Interviewer: The target is phosphohistidine phosphatase from Beijerinckiaceae.

Target sequence: MLRLAILRHAEAVPLTDESDAERELTPTGRDMAERMGRYFHDSGLKPDLALVSPARRAKETFEGLERGAGDTFTVDYLPDLYSADLRTLEDVVAEAPPDAKFLLLVGHNPGLAELALVLAGRGNKSELARMRGHFPAPALAVIDFDVDTWRKARRGDGQLEHFVTRHVLAK

Starting binder sequence: PLSGLEEWRRRRIRRILRELEELARSSSGDPEERRARLRELVLKLVALVYGPEDYRRYRREHLSDERALARLAEEAIRAYHS

Designer: Every structure and binding effect here comes from computation rather than measurement.

Interviewer: The first mutant has S to P at position 3, where the binder's serine has no lasting contact with the target. How does that change binding?

Designer: It boosts predicted binding, and this becomes the working design. The proline rests against target D99, and its rigid ring may also steady the start of helix 1.

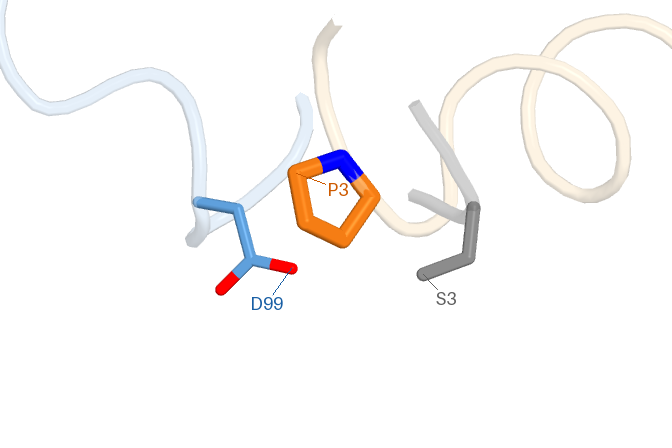
S to P at binder position 3 near target D99, with the old side chain gray, the new one orange and target residues blue. These views use one predicted model apiece and draw its polar contacts as dashes; a bond that most other predictions lack is treated as absent in the text.

Interviewer: Next come W to G at position 8 and R to E at position 56. Binder W8 lies against target L51, L78 and P97 and hydrogen-bonds to the E95 backbone. Binder R56 touches target A21, A55 and R56, salt-bridges to E22 and hydrogen-bonds to the P54 backbone. Weaker or stronger?

Designer: Far weaker in the prediction, with no reliable placement of the binder. Losing a large aromatic ring and putting an acid near target E22 could both hurt, but their effects can't be separated.

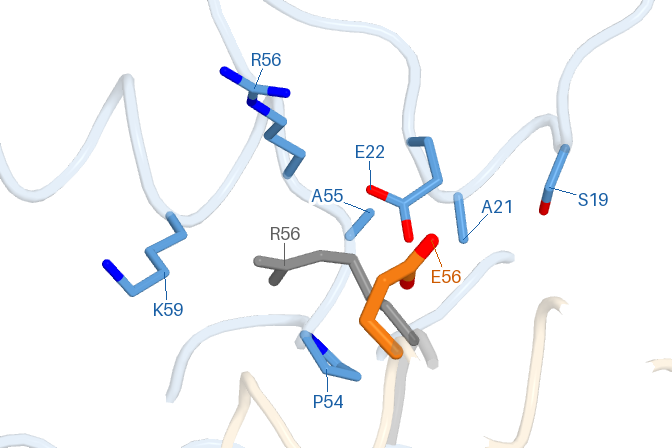
R to E at binder position 56, overlaid on the earlier design's pose, near target E22, P54 and R56.

Interviewer: Is L to Y at position 2 harmful or helpful? This leucine, in the binder's opening loop, touches target L49, D99 and A100.

Designer: Very harmful, as modelled. Tyrosine meets target D99 and A100 and hydrogen-bonds to their backbones, but loses L49, while binder L5 gains target T74. These contacts don't explain so large a drop.

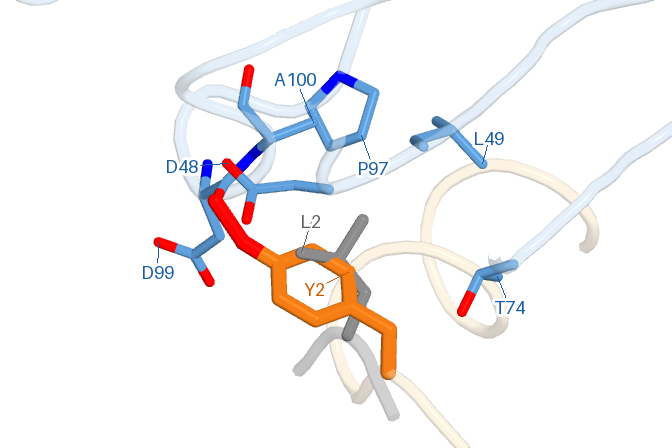
L to Y at binder position 2, near target L49, D99 and A100.

Interviewer: Would R to K at position 56 be preferred over the working design? That replaces the helix 3 arginine holding target E22 and the P54 backbone.

Designer: No, the working design is expected to bind far better. The mutant has no dependable bound arrangement, suggesting that positive charge alone is insufficient here.

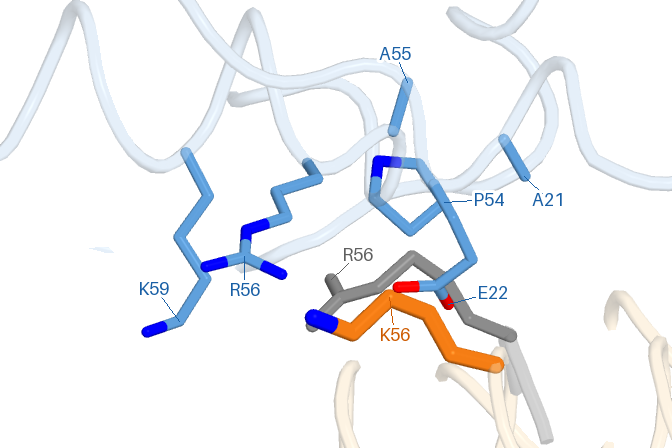
R to K at binder position 56, near target A21, E22 and P54.

Interviewer: What happens with L to I at position 5 plus Y to V at position 58? Binder L5 touches target L49, while binder Y58 makes no consistent target contact.

Designer: Predicted binding improves, and both mutations join the working design. Isoleucine keeps target L49, and valine stays off the interface. Binder R60 now leans on target E22, while binder L2 leaves target L49 and A100. Isoleucine may fit this nonpolar patch better, but neither mutation can be credited alone.

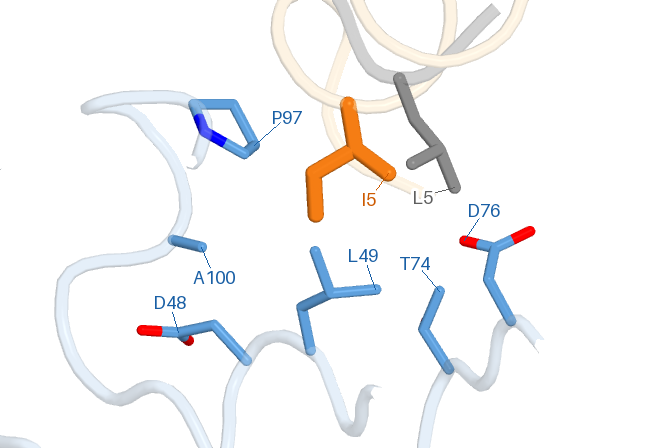
L to I at binder position 5, near target L49, T74, P97 and A100.

Interviewer: Weaker or stronger with A to N at position 47? This alanine on binder helix 2 sits against target P79.

Designer: Stronger, by the prediction, so it carries forward. Asparagine keeps target P79, reaches Y77 and hydrogen-bonds to the Y77 backbone. Satisfying that polar group probably outweighs the changes elsewhere: binder E40 nears the similarly charged target D80, binder R12 loses a salt bridge to target E95, and binder R60 stops leaning on target E22.

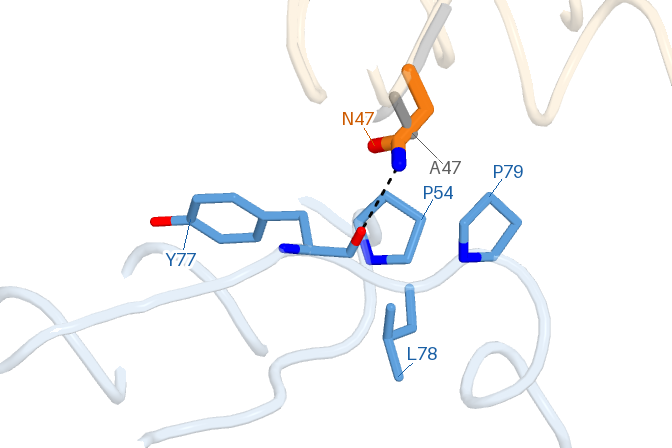
A to N at binder position 47, near target Y77, L78 and P79.

Interviewer: Binder Y55, on helix 3, lies against target P54 and P79. Does Y to T at position 55 help or harm?

Designer: It greatly harms the modelled complex. Threonine reaches only target P54, and other contacts slip, including binder W8 with target L78 and binder K44 with target P79. Aromatic rings pair well with prolines, and threonine is probably too short to span both.

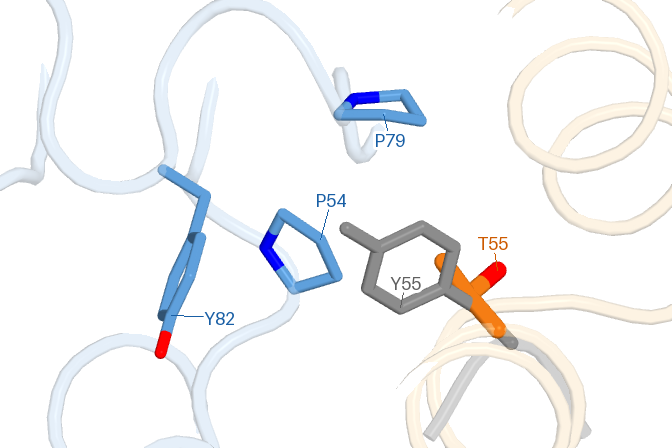
Y to T at binder position 55, near target P54, P79 and Y82.

Interviewer: Would P to S at position 1 be preferred? The binder's terminal proline touches target T74.

Designer: No, neither version is predicted to bind better, so proline stays. Serine makes no stable contact, suggesting that this spot at the chain's tip contributes little.

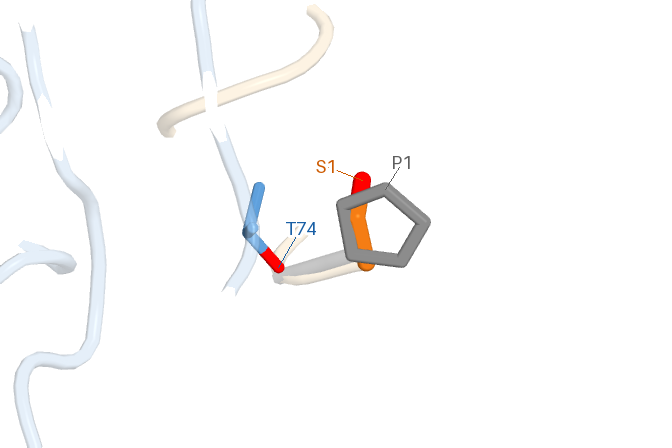
P to S at binder position 1, near target T74.

Interviewer: Take I to V at position 5 with R to K at position 9. Binder I5 now nestles among target L49, T74, P97 and A100, and binder R9 salt-bridges to target D76. How does binding respond?

Designer: Computed binding erodes. Valine keeps target L49 and P97 and adds a backbone hydrogen bond to D99, but loses T74 and A100. Lysine touches target D76 without the salt bridge. Shorter reach at either position could be responsible.

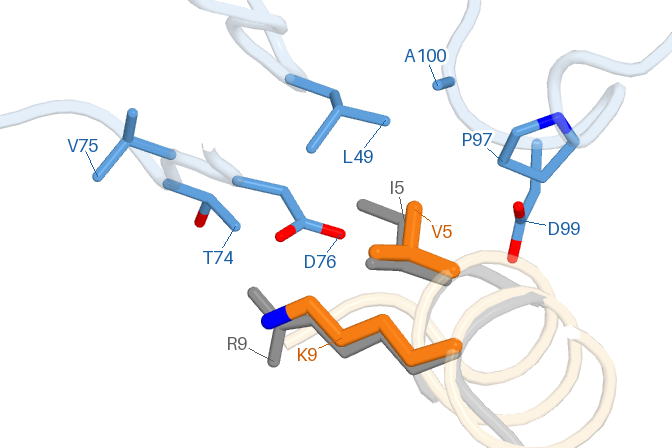
I to V at binder position 5 and R to K at position 9, near target L49, T74, D76 and P97.

Interviewer: Binder R59 rests on target Y82. Is R to E at position 59 weaker or stronger?

Designer: Neither, in the prediction, so arginine stays. Glutamate trades that contact for a hydrogen bond to target S19. The exchange may be even, or the position may matter little.

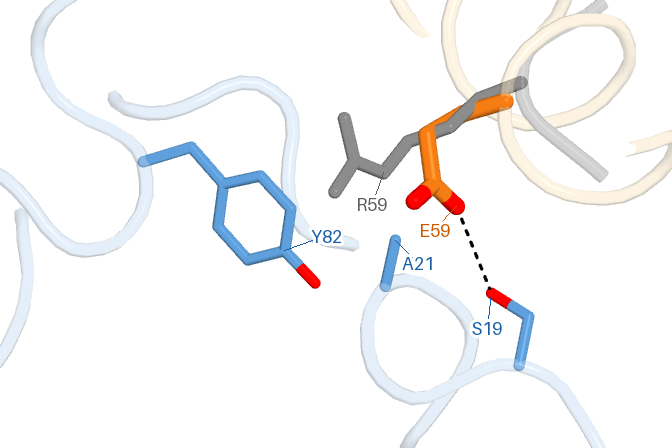
R to E at binder position 59, near target S19, A21 and Y82.

Interviewer: Is R to L at position 56 harmful or helpful, given the arginine's bonds to target E22 and the P54 backbone?

Designer: Roughly neutral, as computed, and the working design stands. Leucine loses both bonds but still touches target A21, E22 and R56, while binder E53 gains a salt bridge to target R56. Nonpolar contact and that new pairing may compensate, though the contacts don't explain why lysine fares so much worse.

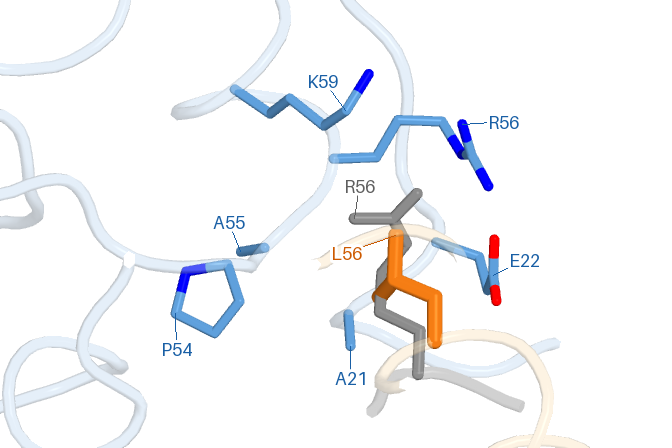
R to L at binder position 56, near target A21, E22 and R56.

Interviewer: Would I to E at position 5 beat the working design? The isoleucine contacts target L49, T74, P97 and A100.

Designer: No, predicted binding is far better with isoleucine. The mutant can't be placed on the target with confidence. Burying a charge in this largely nonpolar patch is probably costly, especially with target aspartates nearby.

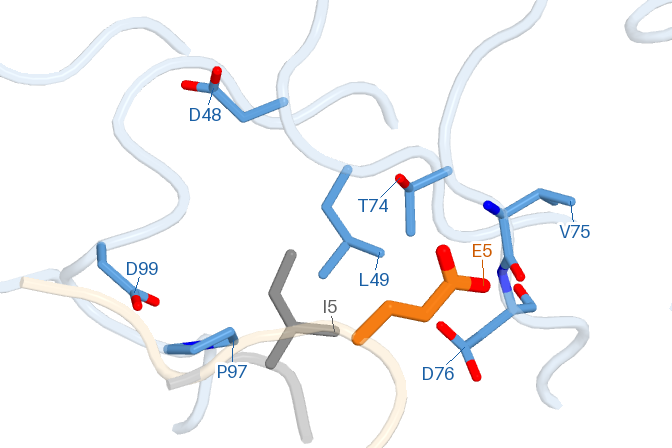
I to E at binder position 5, overlaid on the earlier design's pose, near target D48, L49, D76 and P97.

Interviewer: What does N to L at position 47 do? The asparagine touches target Y77 and P79 and bonds to the Y77 backbone.

Designer: It weakens predicted binding. Leucine spreads across target P54, Y77, L78 and P79, but its side chain cannot hydrogen-bond. Since alanine also trails asparagine, that bond seems worth more than broader contact.

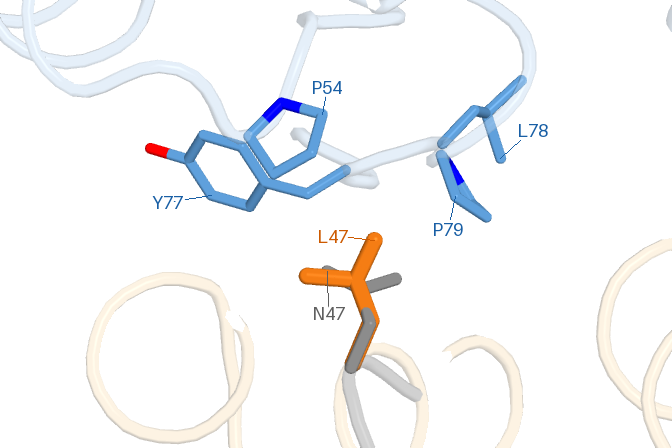
N to L at binder position 47, near target P54, Y77, L78 and P79.

Interviewer: Weaker or stronger with R to Y at position 56, replacing the arginine paired with target E22?

Designer: Weaker, as modelled. Tyrosine hydrogen-bonds to the backbones of target P54 and R56, but loses A21 and the E22 salt bridge. Binder E53 switches from target K59 to target R56, and binder P52 leaves target P54. The bulky ring may unsettle its neighbors in a way leucine avoids.

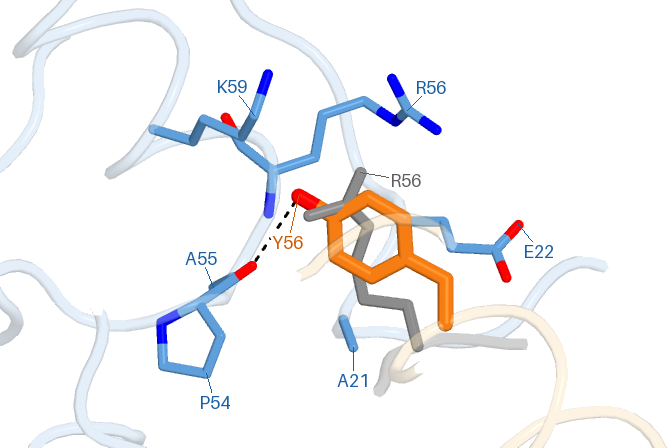
R to Y at binder position 56, near target E22, P54, R56 and K59.

Interviewer: Is Y to I at position 55 helpful or harmful? The tyrosine spans target P54 and P79.

Designer: Severely harmful to predicted binding. Isoleucine holds neither proline, and binder N47 loses its hydrogen bond to target Y77. Together with threonine, this suggests that the site needs the ring's reach and flat shape, beyond simple hydrophobicity.

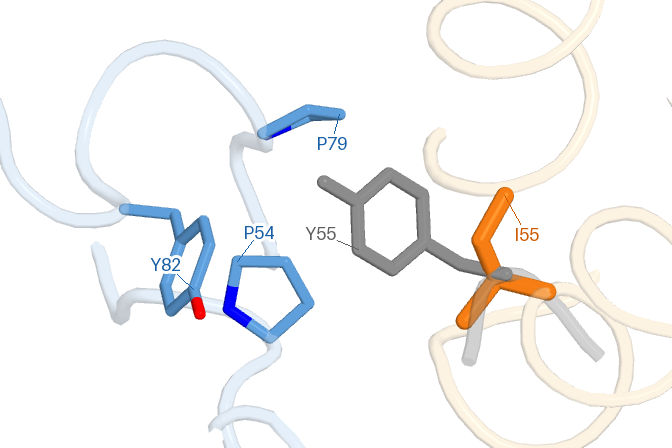
Y to I at binder position 55, near target P54, P79 and Y82.

Interviewer: Which design comes out best overall?

Designer: The one with S to P at position 3, L to I at position 5, A to N at position 47 and Y to V at position 58. It is predicted to bind far better than the start, with a confidently modelled interface.

Its sequence: PLPGIEEWRRRRIRRILRELEELARSSSGDPEERRARLRELVLKLVNLVYGPEDYRRVRREHLSDERALARLAEEAIRAYHS

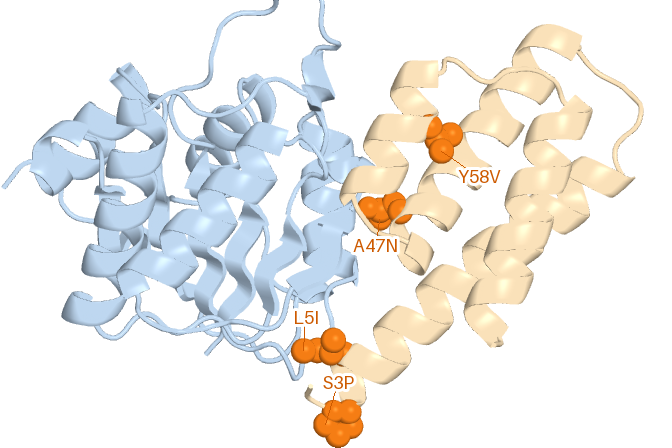
The whole final complex, with the target pale blue, the binder pale orange and side chains that differ from the start as orange spheres.

Interviewer: What does this target want from a binder?

Designer: Around binder helix 1, the predictions favor leucine over tyrosine at position 2, proline at 3, and a nonpolar side chain such as isoleucine at 5, against target L49. Binder W8 and R9 seem worth keeping, though each changes only alongside another mutation. On helix 2, they favor asparagine at 47, bonding to the target's Y77 backbone.

On helix 3, they favor tyrosine at 55 across target P54 and P79, and arginine or leucine at 56 beside target A21 and E22. Binder positions 1 and 59 look more tolerant. The predictions argue against an acid at 5, leucine at 47, short branched side chains at 55, and lysine or tyrosine at 56.